# Minibinder variants against a YhgA-like transposase

The target is a YhgA-like transposase from Coprococcus, possibly a single domain of it.

Target sequence: MIYHEKRVRFPKPKYIVFYNGTKNQPDSMELRLSDCFENTDNDAPCLECTATMLNINYGHNQELMKHCRRLKEYSIFVQCVREYIQSEPSVEDALEKAIDTCIHQDVLADFLKKHRAEVTNMILTTYDKDLYEKTLKEDAREEGRAEGLMEGRAEIRAELNEFKLLNKYLLKAKRYSDLERATEDIEYQKKLLKEFGIE

Starting binder sequence: SNDFFLLFALFFVPLAAENAPDGTVVDVIVDGRRYRRSSSGSDAVRDAPPGSSITINLFRVDDDDGVDVFVVLFVDHPRRR

Computed backbone of the complex, before any changes:
């Protein structure tokens, strides 16, 4: 097939970057790979890749938000969380109040009612790693079993990192059937970990 | 740092499925895990029927210690093989 002097065709990817950070950014901009190179002269790039950055923070891209009410409500919820975090004594209290406020105002209400526990866990776990680690240390001092708990959590964390690394290697080697089997067969997964020297 | 990536991913998967063309299977990949949805409004995970599919990859990008930037790669496959 590919030997027929005809070019093999692949689906063209589209690159969108959603900006949800806290720095002051415009509503949109074009991102070009060539702009990431230092000291670029008059030389044209050998390969160019472009992406569109879209600011999804509250108050930005209002015409886009008119077409997608759920995205607008997402931006309102994120802003609400950020505001309560600045005024409340804990992130957990801030999240509880932000979720309640948005539900009462019919902002992502069905989503937040259905996924309240998941949303809370995701933000607490990923939003403040220092708070999470500090909480583990405080429980350690109060309970007297903290070394066992911290050691168990560290072991689980290391195991998850091993699986993540294995998946990266299998994907890079294009061994998709091995990737699929590893998700269903724990002993097969351990065999693959030994094969790649990941333990 | 303000990392809302997982929240955005949880929010985005059903949004992408609702906005895909009819009969399209939407695969959203988050940290190597696949979340498959049908544009027909089914919440159950299904094998893809013959037809079009869209694969969406979500990445978190840190350019400093706390920039929440989500890279979305859209790949439109008219037919799966």
């Amino acid at each position: 097939m590919i030997y027929h002097e005809k070019r093999v065709r692949f689906p063209k990817p589209k690159y969108i970057v959603f900006y949800n950070g806290t720095k002051n950014q415009p509503d949109s901009m074009e991102l070009r790979l060539s702009d990431c190179f230092e000291n670029t002269d008059n030389d044209a790039p050998c390969l160019e890749c472009t992406a569109t950055m879209l600011n999804i923070n509250y108050g930005h891209n209002q015409e886009l938000m008119k077409h997608c009410r759920r995205l607008k409500e997402y931006s309102i919820f994120v802003q609400c969380v950020r505001e309560y975090i600045q005024s409340e004594p804990s992130v957990e209290d801030a999240l509880e109040k932000a979720i309640d406020t948005c539900i009462h105002q019919d902002v992502l209400a069905d989503f937040l009612k259905k996924h309240r526990a998941e949303v809370t866990n995701m933000i607490l776990t990923t939003y403040d790693k220092d708070l999470y680690e500090k909480t583990l240390k405080e429980d350690a001092r109060e309970e007297g079993r903290a070394e066992g708990l911290m050691e168990g959590r560290a072991e689980i964390r290391a195991e998850l990192n091993e699986f993540k690394l294995l998946n990266k290697y299998l994907l890079k080697a294009k061994r998709y059937s091995d990737l699929e089997r590893a998700t269903e067969d724990i002993e097969y997964q351990k065999k693959l970990l030994k094969e790649f020297g990941i333990e | 740092s303000n990392d809302f990536f997982l929240l955005f991913a949880l929010f985005f998967v059903p949004l992408a499925a609702e906005n895909a063309p009819d009969g399209t299977v939407v695969d959203v990949i988050v940290d190597g895990r696949r979340y498959r949805r049908s544009s027909s409004g089914s919440d159950a995970v299904r094998d893809a029927p013959p037809g079009s599919s869209i694969t969406i990859n979500l990445f978190r990008v840190d350019d400093d210690d706390g920039v929440d930037v989500f890279v979305v790669l859209f790949v439109d496959h008219p037919r799966r093989r």

Every structure and binding outcome here comes from computation rather than experiment.

1. One would expect the D3->R and V72->A variant, compared with the starting design, to bind the target more weakly. In the binder's N-terminal loop, D3 has a backbone hydrogen bond to target T126, whereas R3 only rests against that residue. In the binder's fourth strand, A72 still touches target F18 but loses the packing and backbone pairing that V72 has with target I16. The whole pose shifts, and neither mutation can be blamed alone. The start remains the working design.

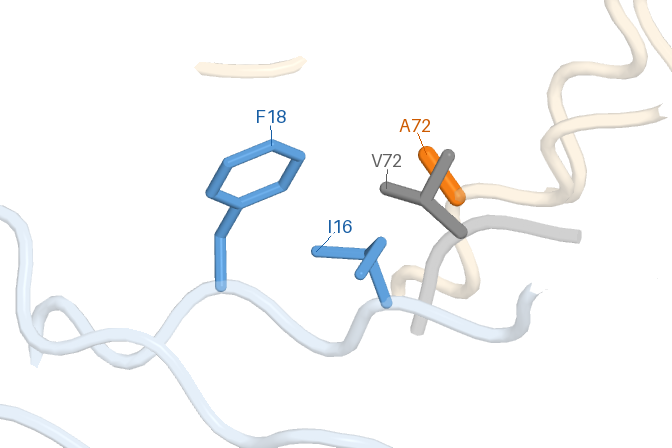
V72->A near target I16 and F18, with the old side chain in gray, the new one in orange and target residues in blue. Dashes in these pictures mark polar contacts in a single prediction; a bond that most other predictions lack is treated as absent in the text.

2. In terms of predicted binding, V67->D is neither a clear gain nor a clear loss relative to the working design. This loop valine lies against target Y19 and K23. Aspartate instead hydrogen-bonds to target Y19 and T22 and sits against G21 and T22. The new polar bonds may only just repay the lost packing and the cost of taking a carboxylate out of water. The mutation is not kept from this trial.

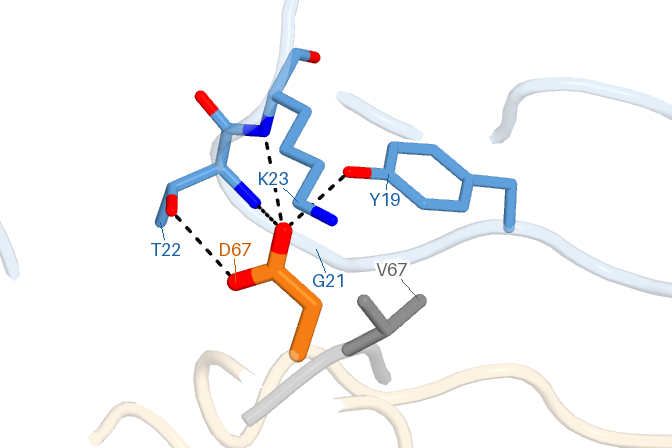
V67->D beside target Y19, G21, T22 and K23.

3. Introducing F8->L and L10->F into the binder sharply lowers its predicted affinity. Both sit in the binder's first helix, where F8 meets target F18, I56 and Y74, and L10 meets target F111, H115 and M122. The variant cannot be placed reliably on the target, so its contacts are unknown. Leucine may underfill the first site, or phenylalanine may crowd the second. Both mutations are dropped.

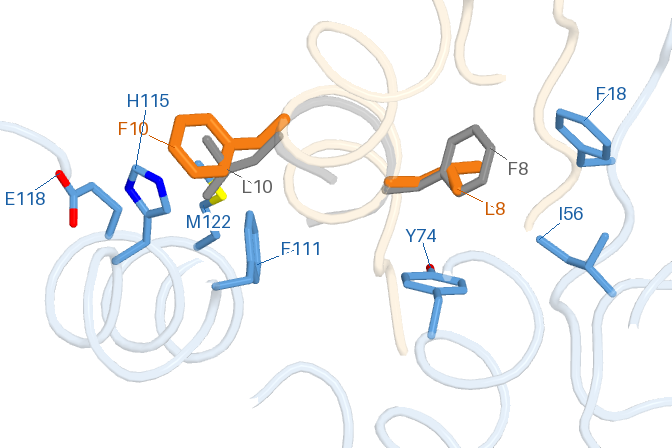
F8->L and L10->F among target F18, I56, Y74, F111, H115 and M122.

4. Together, V67->D and V72->A are expected to strengthen the complex. D67 keeps the valine's contacts with target Y19 and K23, adding a hydrogen bond to the tyrosine and a salt bridge to the lysine. A72 gives up packing against target I16 but this time retains the backbone bond to it. Binder F12 also reaches target F18, while binder F74 stops packing against target K14. Since V67->D alone is neutral, alanine appears to help in this background, though trial 1 shows that it is no guarantee in another. Both mutations enter the working design.

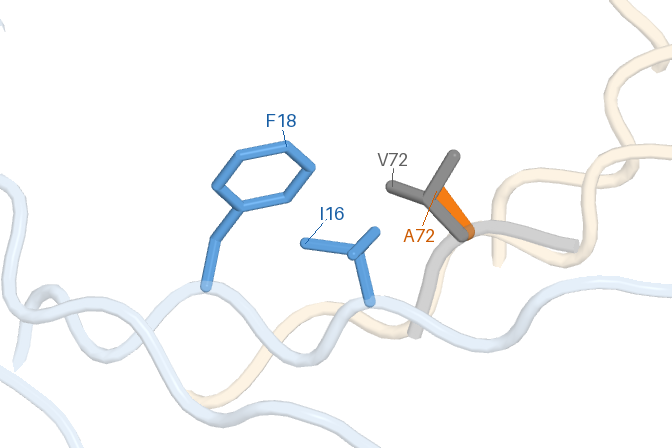
V72->A next to target I16 and F18.

5. In silico, the D3->L variant's affinity improves over the working design. D3 lies against target T126, while leucine settles on target M122. Binder L7 also gains contact with that methionine as it leaves target Y74, which picks up a hydrogen bond to the backbone of binder F8. A nonpolar side chain probably suits this greasy face of the target helix better than a charge does. L3 is carried forward.

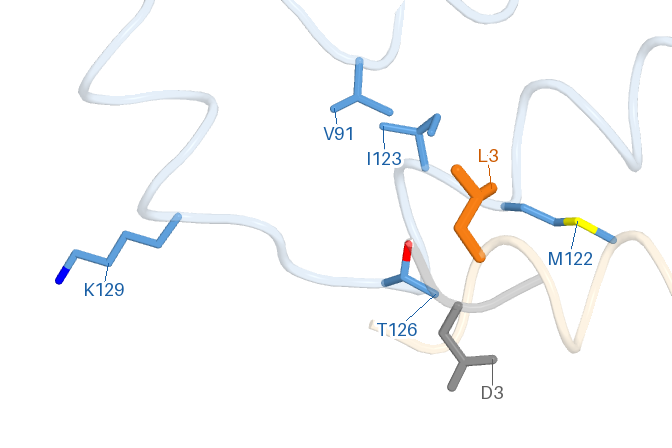
D3->L with target V91, M122, I123, T126 and K129.

6. Relative to the working design, D67->A with L73->I seems, in the model, to strongly disfavor complex formation. D67 hydrogen-bonds to target Y19 and the backbone of target T22, whereas alanine makes no lasting contact. On the binder strand, I73 keeps target Y15 but loses target P13. The loss of the polar anchor is a plausible cause, although the two mutations are not tested separately. Neither is kept.

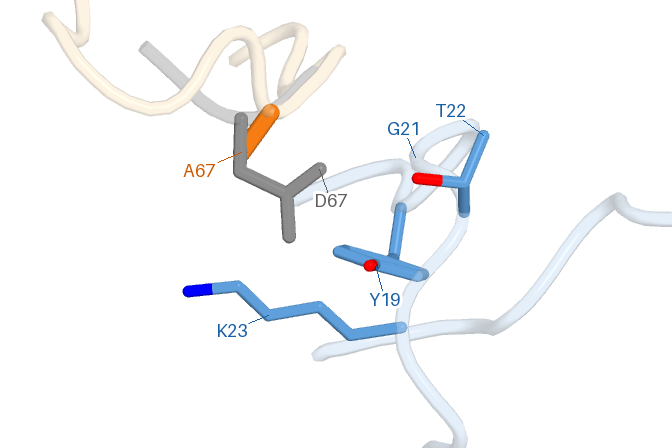
D67->A beside target Y19, G21, T22 and K23.

7. One would expect the D65->G and F74->M variant to bind far more weakly than the working design. Loop residue D65 forms a salt bridge with target K23, and strand residue F74 pairs with the backbone of target K14 while covering target I16. No dependable structure of the complex emerges for the variant. Glycine removes a charge and may loosen the loop, and methionine trades a rigid ring for a flexible chain; either could contribute. The working design stands.

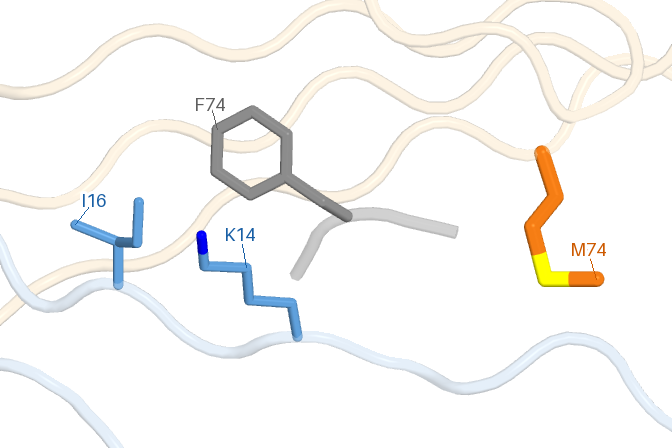
F74->M near target K14 and I16, with the variant laid onto the earlier design's pose.

8. In terms of predicted binding, L6->F with F11->A is a step backward. In the binder helix, F11 nestles among target R70, L71, Y74 and L108, while alanine only grazes Y74. F6 keeps the leucine's contact with target M122 but not with T126. Emptying a largely hydrophobic pocket is the likelier cost, though position 6 may share in it. Both mutations are set aside.

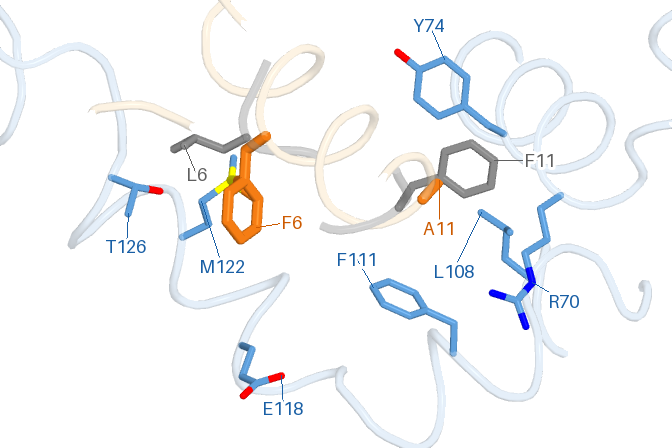
F11->A and L6->F among target R70, Y74, L108, F111, M122 and T126.

9. Introducing V69->I and V71->Y into the binder strand greatly lowers its computed affinity. Beforehand, V69 rests on target Y19, and V71 only brushes target Y15, I16 and V17. Afterward, I69 pairs with the backbone of target N20 and G21, and Y71 with that of target F18. Those bonds belong to binder D68 and F70 in the working design, so the strand appears to slip by one residue. The pose moves, and binder D67 loses its hydrogen bond to target Y19. Neither mutation is retained.

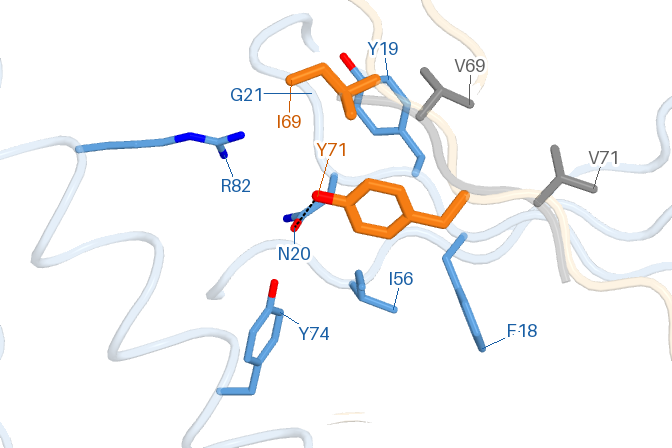
V69->I and V71->Y with target F18, Y19, N20, G21, I56, Y74 and R82.

10. F74->I is expected to leave the strength of the complex about unchanged. Like phenylalanine, isoleucine pairs with the backbone of target K14 and leans on target I16. Binder L7 loses target V119 and binder A72 loses target F18, at no evident cost. An aromatic ring thus seems unnecessary here when a strand-friendly hydrophobic residue replaces it. The working design keeps F74.

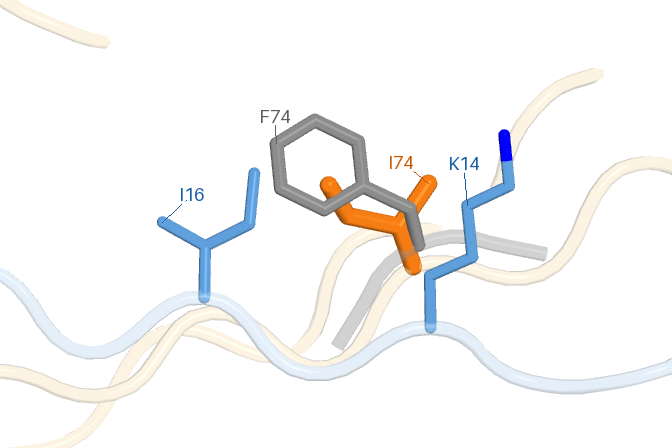
F74->I against target K14 and I16.

11. In silico, the affinity of the D68->V and F70->V variant declines steeply. Just before the binder strand, D68 bonds to the backbone of target N20 and G21 and forms a salt bridge with target R82; valine keeps only faint contact with N20 and G21. V70 preserves the backbone bond to target F18 but loses the ring's packing against target F18 and N20. Either loss could matter, and a new salt bridge from binder D63 to target K23 does not compensate. Both mutations are dropped.

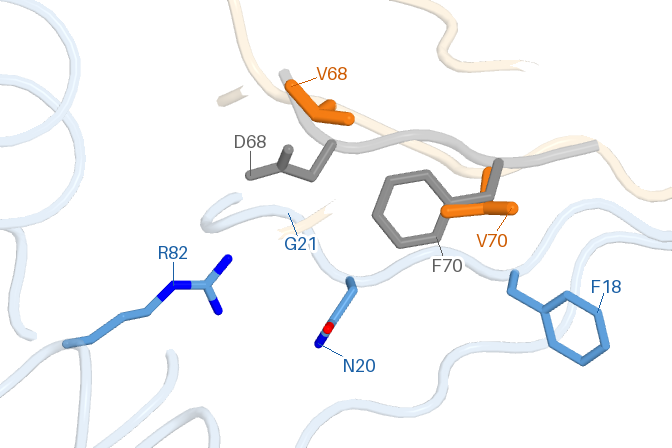
D68->V and F70->V near target F18, N20, G21 and R82.

12. Relative to the working design, L15->Q is predicted to strongly disfavor complex formation. This helix leucine only skims target C68 and R70, while glutamine lies against R70 and hydrogen-bonds to it. The contacts do not explain the decline. Leucine may support the binder's own fold or shield the edge of the hydrophobic interface, but that is conjecture. L15 stays.

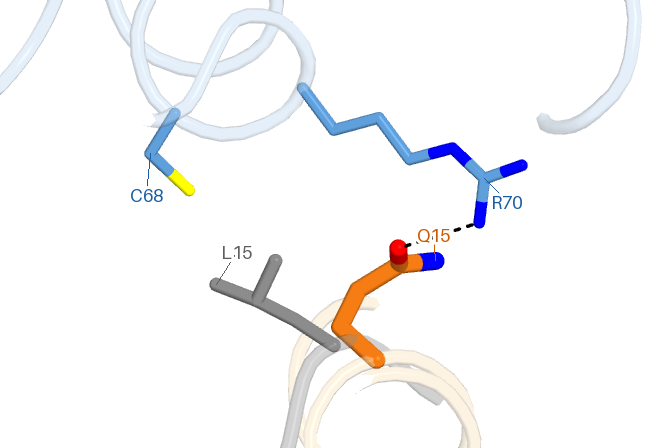
L15->Q beside target C68 and R70.

13. One would expect the P14->E and L73->V variant to bind more tightly than the working design. P14 has no stable contact with the target, whereas glutamate forms salt bridges with target R70 and K114, hydrogen-bonds to H115 and touches F111. An acid complements this basic patch, and removing proline may also steady the binder helix. V73 keeps target Y15 and gives up target P13. The contacts point to E14 as the source of the gain, but no variant isolates it. Both mutations join the working design.

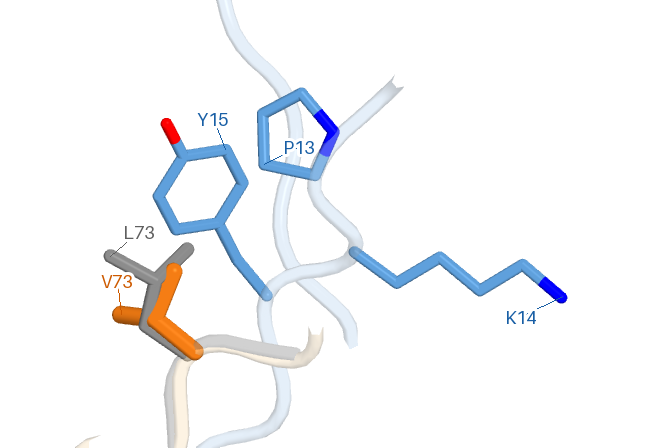
L73->V with target P13, K14 and Y15.

14. In terms of modelled binding, L3->V with F11->I is a step backward. L3 now spans target I123, T126 and Y127, while the shorter valine meets M122 and I123. I11 retains target R70, Y74 and L108 but no longer reaches L71 or F111. Both replacements have less reach, and the branching of isoleucine near the backbone may also sit less well in a helix. Neither is carried forward.

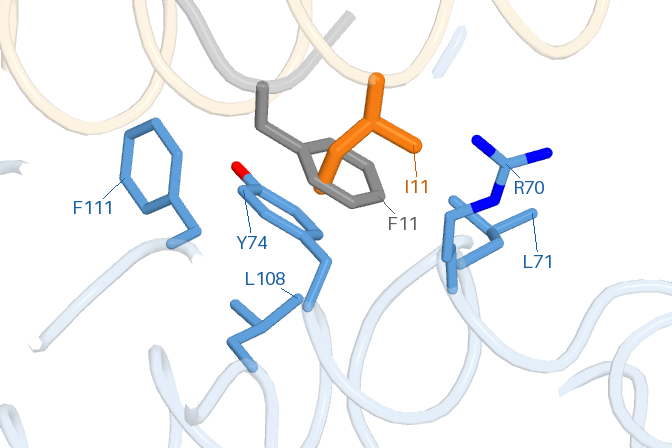
F11->I among target R70, L71, Y74, L108 and F111.

15. Introducing L15->W and V73->T into the binder lowers its predicted affinity. Tryptophan contacts target C68 and L71 in place of R70, and neighboring binder E14 loses contact with target F111. T73 touches target Y15 just as valine does, but brings a hydroxyl to that contact. Either added bulk in the helix or added polarity on the strand could be responsible. The working design is unchanged.

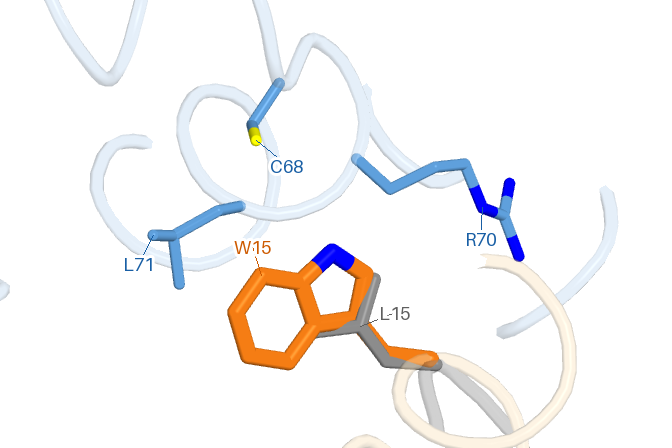
L15->W near target C68, R70 and L71.

16. F11->Y and L15->F together are expected to weaken the complex severely. F11 fills the pocket formed by target R70, L71, Y74, L108 and F111, with binder L15 one helical turn away against R70. The variant's placement is too uncertain to yield contacts. Burying a tyrosine hydroxyl without a partner could be costly, as could crowding a second ring beside it. Both mutations are set aside.

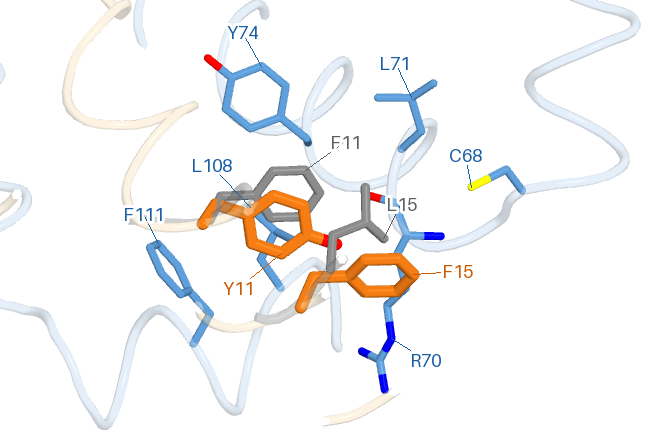
F11->Y and L15->F with target C68, R70, L71, Y74, L108 and F111.

17. In silico, the F12->W variant's affinity falls far below that of the working design. Both side chains reach from the binder helix to target F18, so the contacts offer no explanation. The larger indole might disturb how the helix sits against the rest of the binder. F12 is retained.

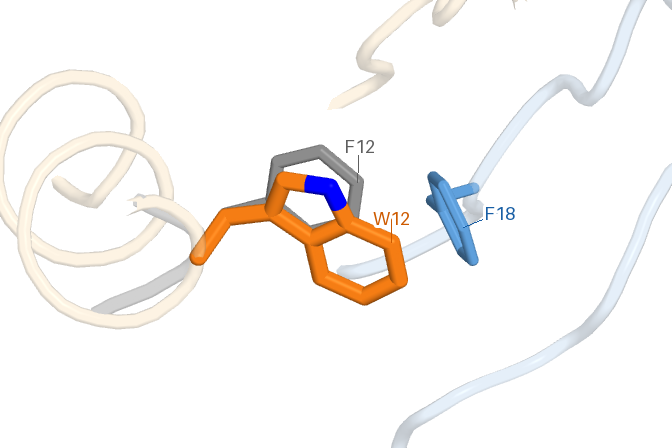
F12->W against target F18.

The best design overall is the one from trial 13. It carries D3->L, P14->E, V67->D, V72->A and L73->V, has a confidently modelled interface, and is predicted to bind far better than the start.

Final binder sequence: SNLFFLLFALFFVELAAENAPDGTVVDVIVDGRRYRRSSSGSDAVRDAPPGSSITINLFRVDDDDGDDVFVAVFVDHPRRR

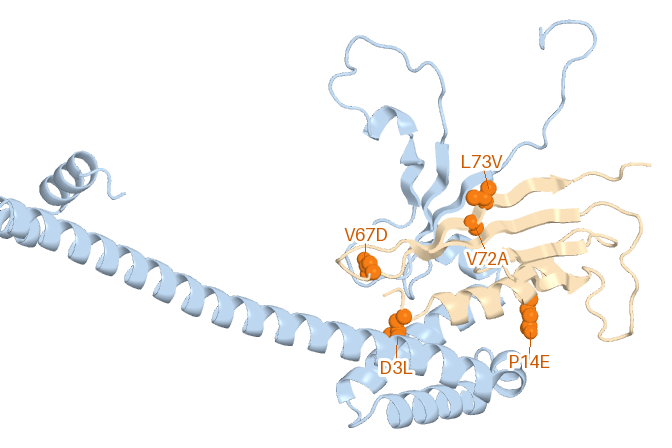
The whole final complex, with the target in pale blue, the binder in pale orange and side chains that differ from the start as orange spheres.

The predictions favor a binder that covers the target's helices with a hydrophobic face. Binder L3, F4, L6, L7, F8, L10 and F11 supply it, meeting a surface that includes target Y74, V78, F111, M122 and I123. Leucine is preferred to aspartate at binder position 3, and phenylalanine to tryptophan at 12. Every variant that replaces binder F11 fares worse, though always with a second mutation present. Leucine also looks safest at 15, despite its light contact. At the rim, the favored design sets acids against the target's basic residues, with binder E14 and E18 facing target R70 and E14 also reaching K114.

The predictions also favor a strand paired in register with the target's: binder D68, F70, A72 and F74 bond to the backbone of target N20 and G21, F18, I16 and K14, respectively. The best design has a ring at binder position 70, alanine at 72 alongside D67, and a nonpolar residue at 73, while either phenylalanine or isoleucine serves at 74. Binder D65, D67 and D68 add polar links to target K23, Y19 and R82. Changes to avoid are those that strip these acids, shift the strand's register, leave the pocket around binder F11 underfilled, or add bulk at binder positions 12 and 15.